Student: This site on the target, the protein CinA from Pseudomonadota, poses a mixed chemical problem. Greasy leucine and phenylalanine side chains sit among glutamine, glutamate and lysine, and nearby loops offer serine and glycine, which have little side chain to grip. A binder has to cover the grease without stranding the polar groups. Here are the two chains we start from.

Target: MTNENPMQELLQELSKLLIGKNIKLVTVESCTGGLVGKIITDQAGSSGWYESGFITYSNEAKHKLVGVDTQLLESFGAVSEQVASAMAFGACKLFPNCISLSITGIAGPGGGSDEKPVGLVYLSVCYSGHSKTVKCLFDGSRDAVRQSALQKGLDLLNDFLTNLNHV

Starting binder, 78 residues: QSAMTPLQRELQEAFDIYKEGMEEAYELIEEGESEEGFELIERVIEELKENHPNAKAFIEMFEYHKEILVEEVEEAEQ

Tutor: One caution first: the structures and binding effects we discuss are all computed, and none has been measured. The binder meets the target mainly through helix 1 and helix 3. In the starting model, helix 1 runs past the target's Q71, S75, F76, E81 and Q82 towards H130, while helix 3 covers L72, F89 and the loop at S128 and G129.

Student: The first round combines Q8L + Y18W + L69N. On helix 1, Q8 hydrogen-bonds to the backbone of the target's S75 and rests against that residue, while Y18 only grazes S85 and S131. On helix 3, L69 sits against G129. What happens?

Tutor: Predicted affinity is much lower, so the starting design stays the best design so far. L8 touches the target's S75 and F76 but has no side-chain hydrogen bond to offer. W18 settles on S85, and N69 merely brushes S128. The lost hydrogen bond and the lost greasy contact may both cost something, but the three mutations can't be separated.

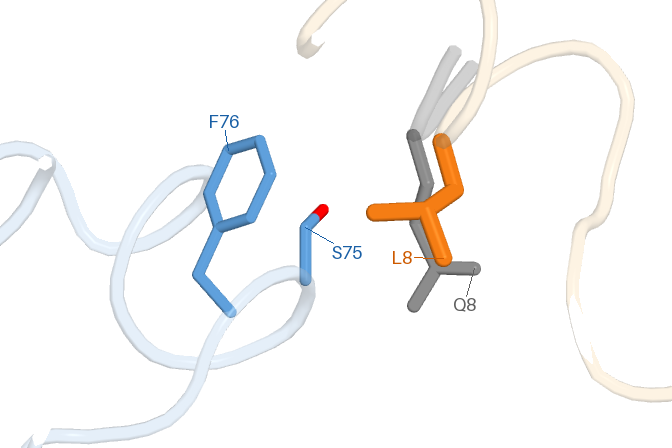
Close-up of Q8L, with the old side chain in gray, the new one in orange and the target's S75 and F76 in blue. These views use one predicted model apiece and draw its polar contacts as dashes; some don't hold up in repeat predictions, and the text doesn't count them.

Student: Next, L11M + F58Q. L11 on helix 1 covers the target's Q71 and F76, and F58 on helix 3 covers L72 and Q82. How does the pair do?

Tutor: It scores far below the best design so far, and neither mutation is kept. The model places neither new side chain reliably, so the contacts can't explain the drop. One plausible factor is that glutamine is polar where F58 met the greasy L72.

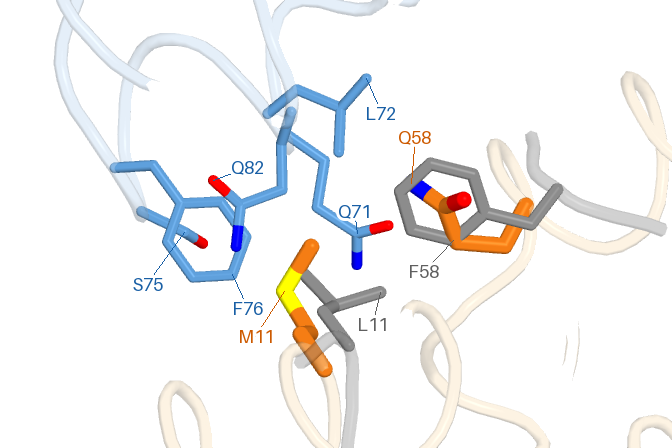
Close-up of L11M and F58Q, with the target's Q71, L72, S75, F76 and Q82 drawn.

Student: Then Q12N + L69V. Q12, on helix 1, lies on the target's F76 and hydrogen-bonds to Q82. L69 is still against G129.

Tutor: Predicted affinity is lower, and the starting design carries on. N12 keeps both of Q12's contacts, whereas V69 has no lasting contact with the target. The shorter valine may not reach as far as leucine, though the contacts alone don't prove that position 69 is to blame.

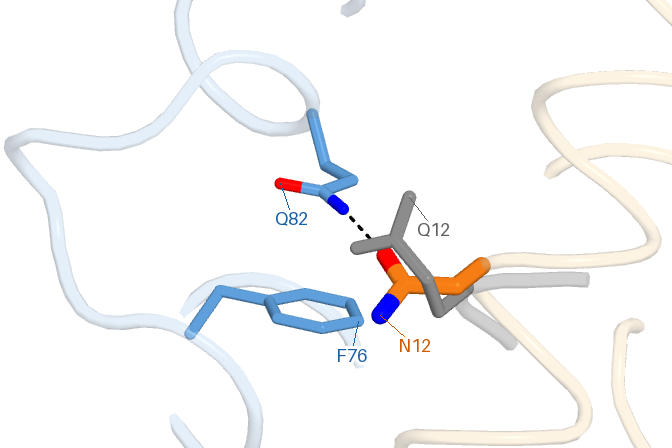
Close-up of Q12N, with the target's F76 and Q82 drawn.

Student: The following round changes position 69 by itself: L69E. The leucine there touches the target's G129. What does a glutamate do?

Tutor: This one also scores below the best design so far, and L69 stays. E69 makes no lasting contact. With only one mutation, the loss belongs to this position, probably because a charged side chain replaces a greasy one that was resting on the glycine.

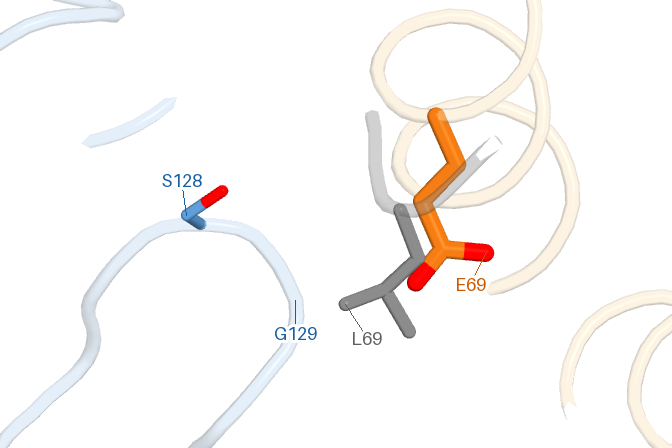
Close-up of L69E, with the target's S128 and G129 drawn.

Student: Now three on helix 1: L11F + Y18H + E23R. L11 covers the target's Q71 and F76, Y18 grazes S85 and S131, and E23 grazes H130 and S131.

Tutor: Predicted affinity is much lower, and all three are dropped. None of the new side chains has a dependable position in the model, so the contacts give no explanation, and the blame can't be divided.

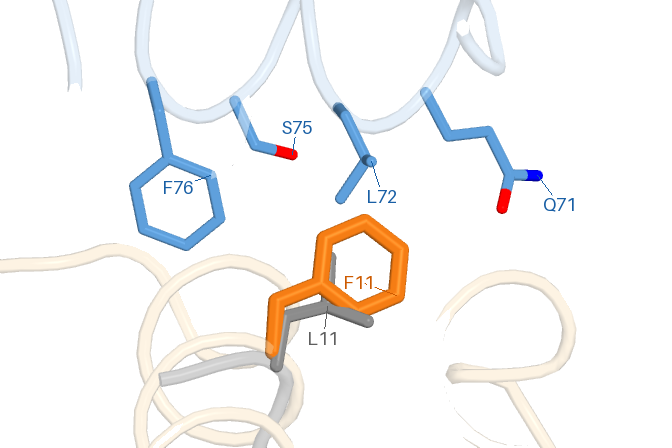
Close-up of L11F, with the target's Q71, L72, S75 and F76 drawn.

Student: A single mutation on helix 3 comes next, A57G. A57 touches the target's D69 and L72. It removes just one methyl group; how much does that matter?

Tutor: A great deal, by this prediction: the variant scores far below the best design so far, and A57 remains. G57 only skims D69 and no longer meets L72. The missing methyl is a likely cause, and glycine also tends to loosen a helix.

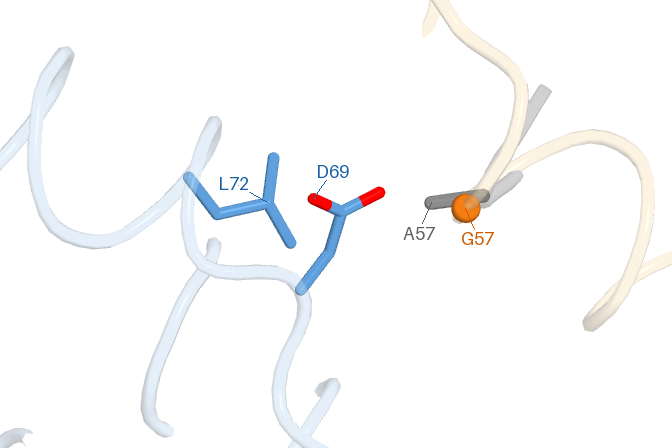
Close-up of A57G, with the target's D69 and L72 drawn.

Student: N54K is in a loop of the binder, where N54 only just reaches the target's Q71. Does a positive charge change anything?

Tutor: Predicted affinity is about the same, so the starting design is retained. K54 also only just reaches Q71. Elsewhere, H65 gains a hydrogen bond to the backbone of the target's S128, while L7 loses its contact with Q71. A position at the edge of the interface probably has little influence.

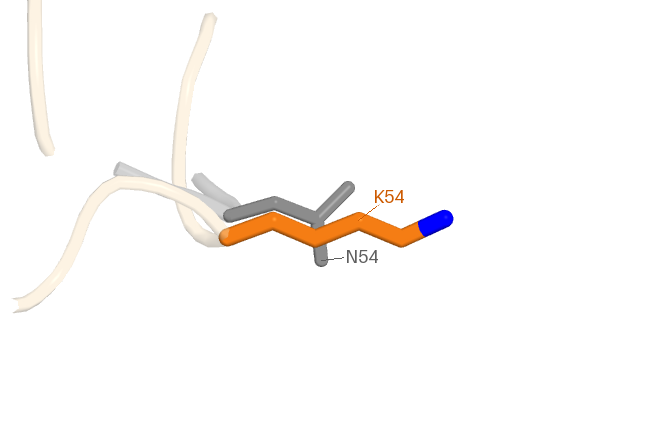
Close-up of N54K, with no target residue close enough to be drawn.

Student: Back on helix 1, the round is Y26D + E30Q. Y26 lies against the target's H130, and E30 against N165.

Tutor: The pair scores below the best design so far, and both originals stay. D26 still touches H130 and even hydrogen-bonds to it, while Q30 moves onto V167. L7 and L69 lose their contacts with Q71 and G129. Aspartate offers less surface than tyrosine, which may outweigh the new hydrogen bond, but the result belongs to both mutations.

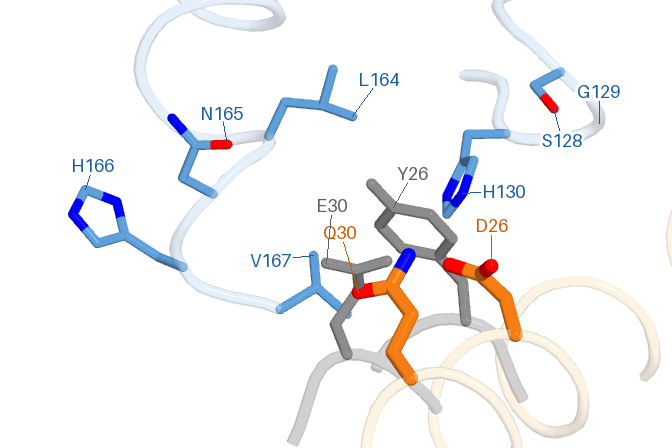
Close-up of Y26D and E30Q, with the target's S128, G129, H130, L164, N165, H166 and V167 drawn.

Student: Position 57 returns with A57L. The alanine touches the target's D69 and L72, and leucine is considerably larger.

Tutor: Here predicted affinity is level with the best design so far, and the alanine is kept. L57 touches D69 and F89 instead of D69 and L72, while E30 and L69 lose their contacts with N165 and G129. The gain in greasy surface may simply be balanced by those losses.

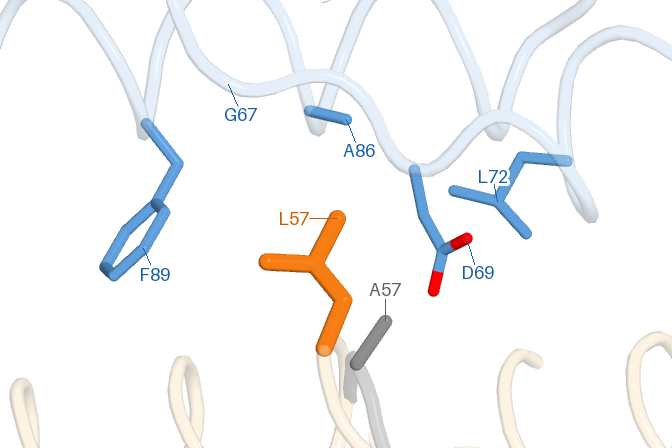
Close-up of A57L, with the target's G67, D69, L72, A86 and F89 drawn.

Student: Next is E72V, near the end of helix 3. E72 hydrogen-bonds to the target's S128, and valine can't do that with its side chain.

Tutor: Predicted affinity is higher, and E72V is carried forward into a new best design so far. V72 lies against the target's V167. Greasy contact between two valines probably more than repays the lost hydrogen bond.

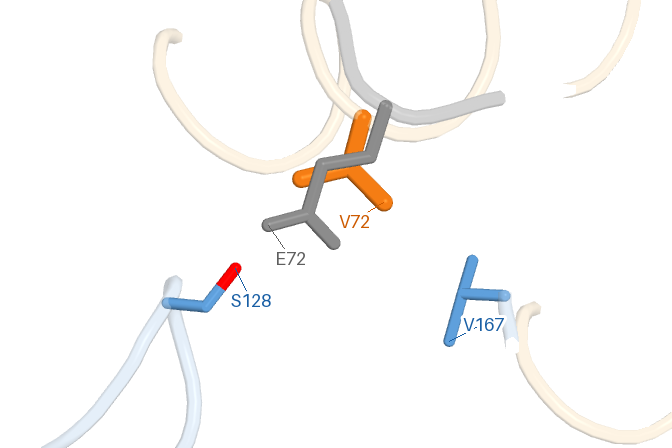
Close-up of E72V, with the target's S128 and V167 drawn.

Student: On that new background, the round is M61W + I68N, both on helix 3. M61 covers the target's F89, and I68 sits against S128.

Tutor: It scores below the best design so far, and neither is kept. W61 spreads across L72, S85, A86 and F89, and N68 still touches S128. Yet A57 loses D69 and L72, and F58 loses Q82. The bulky tryptophan may be displacing its neighbors, although I68N could contribute too.

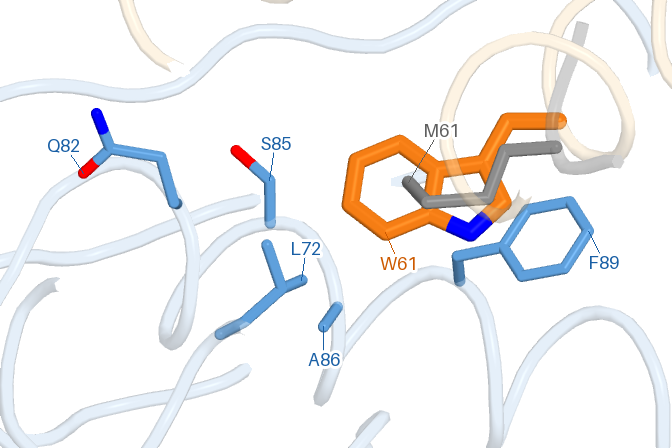
Close-up of M61W, with the target's L72, Q82, S85, A86 and F89 drawn.

Student: L11Y tests position 11 alone. The leucine covers the target's Q71 and F76. What does tyrosine do there?

Tutor: Predicted affinity is much lower, and L11 stays. Y11 keeps both contacts and adds S75, so the contact pattern doesn't explain the fall. It does show that more contacts need not mean a better score.

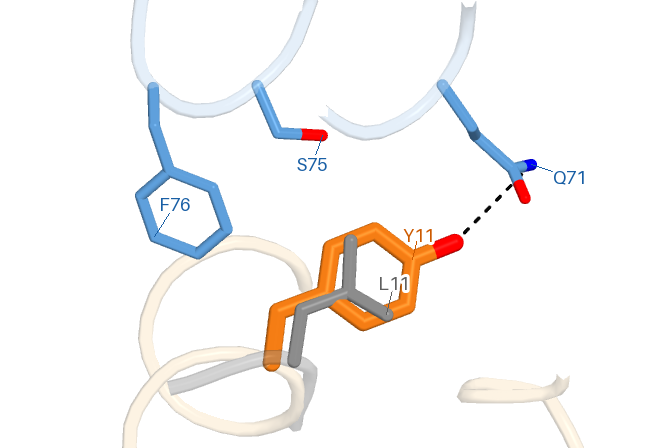
Close-up of L11Y, with the target's Q71, S75 and F76 drawn.

Student: Then Q8S + Y26D. Q8 hydrogen-bonds to the backbone of the target's S75 and rests on that residue. Y26 now touches both H130 and V167.

Tutor: This pair scores far below the best design so far, and both are dropped. S8 only skims S75 and F76, D26 only skims H130, and V72 loses V167. Both replacements are smaller, so lost reach is a fair inference, with the cost shared between them.

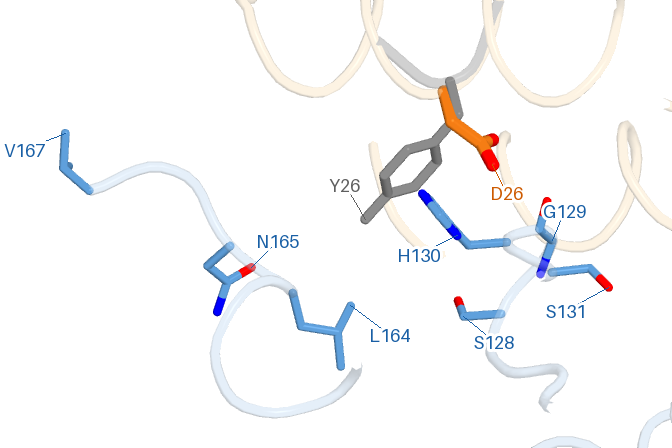
Close-up of Y26D, with the target's S128, G129, H130, S131, L164, N165 and V167 drawn.

Student: F15W + I68V covers both helices. F15 on helix 1 touches the target's E81, Q82 and S85, and I68 on helix 3 touches S128.

Tutor: Predicted affinity is higher, and both mutations join E72V in the best design so far. W15 keeps all three contacts and adds a hydrogen bond to E81. V68 touches S128 and G129, though V72 loses V167. Tryptophan pairs a broad aromatic surface with a polar group, which plausibly suits this mixed patch, but the credit is shared.

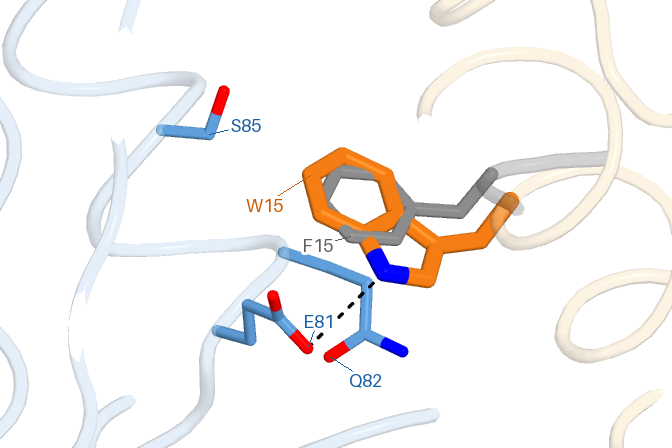
Close-up of F15W, with the target's E81, Q82 and S85 drawn.

Student: Now F58M + V72I on helix 3. F58 covers the target's L72 and Q82, and V72 currently lies against H166.

Tutor: The result scores far below the best design so far, so F58 and V72 remain. M58 touches L72 and F76 but gives up Q82, and I72 shifts to S128. A57 also loses L72, and V68 loses G129. Losing the aromatic ring at 58 may hurt, but the pair doesn't isolate it.

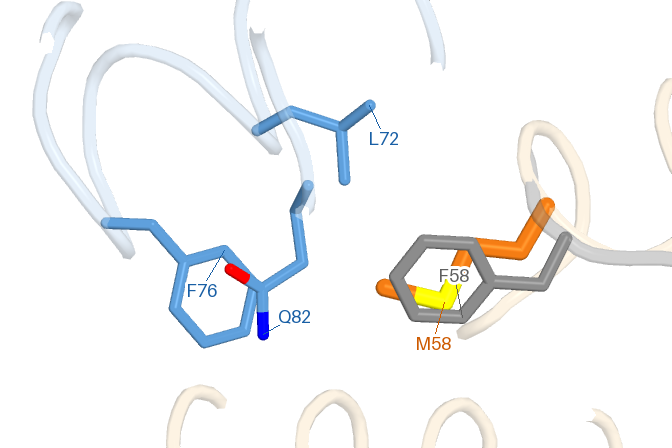
Close-up of F58M, with the target's L72, F76 and Q82 drawn.

Student: The next round is E30M + F62M + H65D. E30 hydrogen-bonds to the target's N165 and rests on it, F62 has no lasting contact, and H65 touches F89 and G129.

Tutor: Predicted affinity is higher, and all three are carried forward. M30 lies against V167, M62 still has no lasting contact, and D65 only grazes F89 and G129. K19 and V68 each lose a contact, with E81 and G129. Greasy contact between M30 and V167 is a plausible source of the gain, but no variant isolates it.

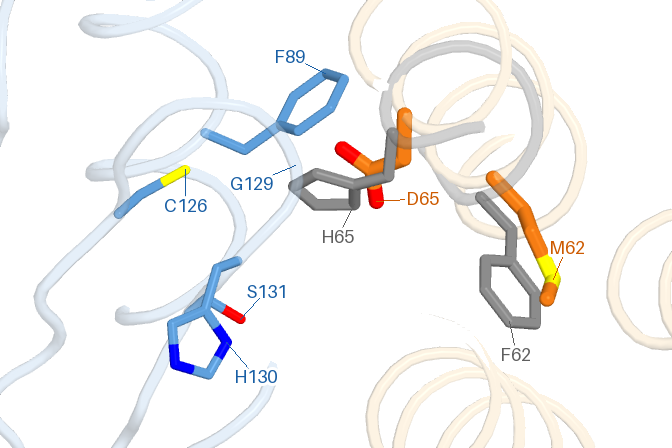
Close-up of H65D and F62M, with the target's F89, C126, G129, H130 and S131 drawn.

Student: And L7I + M30P, on helix 1? L7 lightly touches the target's Q71 and S75, and M30 rests on V167.

Tutor: Predicted affinity is lower, and neither is kept. I7 only grazes Q71, and P30 has no lasting contact. Proline commonly disrupts helices, so it may be the larger problem, though L7I came with it.

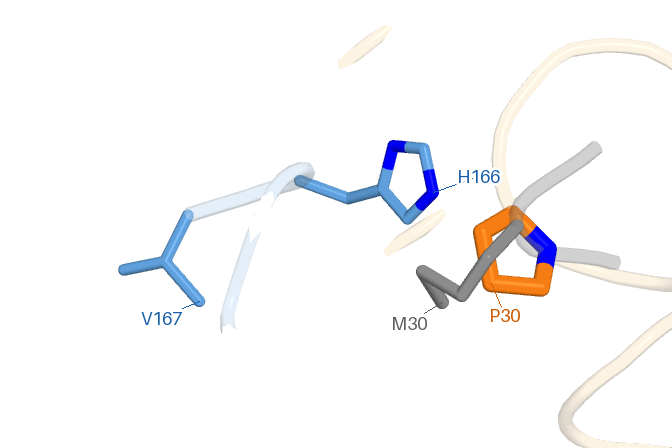
Close-up of M30P, with the target's H166 and V167 drawn.

Student: So which design stands as the overall best?

Tutor: The one from the round before, carrying F15W, E30M, F62M, H65D, I68V and E72V. Its predicted affinity is much higher than the start's.

Final binder: QSAMTPLQRELQEAWDIYKEGMEEAYELIMEGESEEGFELIERVIEELKENHPNAKAFIEMMEYDKEVLVEVVEEAEQ

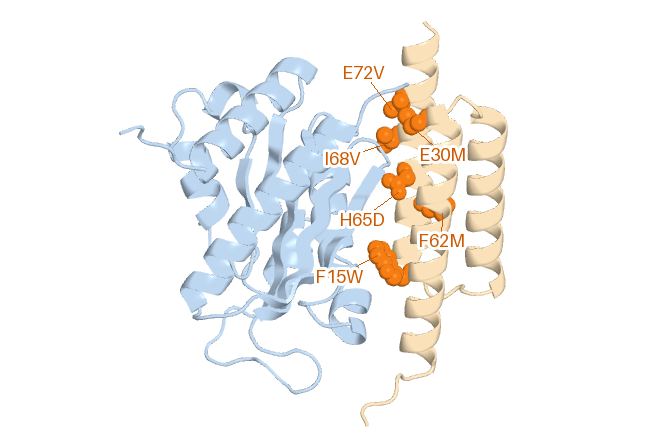
The whole final complex, with the target in pale blue, the binder in pale orange and the side chains that differ from the start as orange spheres.

Student: What, then, does this target want from a binder?

Tutor: The predictions favor greasy cover with polar contacts placed around it. At position 11, keep leucine against the target's Q71 and F76: tyrosine alone is much worse, and methionine and phenylalanine fail in combinations. At 57, keep a small greasy residue by D69 and L72; leucine is tolerated, glycine is not. At 69, leucine suits G129, and glutamate is clearly worse.

At the far end, valine at 72 is the clearest gain, facing V167. Methionine at 30 may help on the same residue, but its evidence is shared with other mutations. Near E81, Q82 and S85, tryptophan at 15 looks promising, with the same doubt.

Evidence for the rest comes only from combinations. It leans towards glutamine at 8 for the S75 backbone, phenylalanine at 58 for L72 and Q82, and tyrosine at 26 for H130. The modelled salt bridge from K19 to E81 also looks worth keeping, though no round tests it.

What to avoid is charge at 69, glycine at 57 and, more tentatively, proline at 30. And don't judge a mutation by its number of contacts: Y11 gains one and still scores far lower.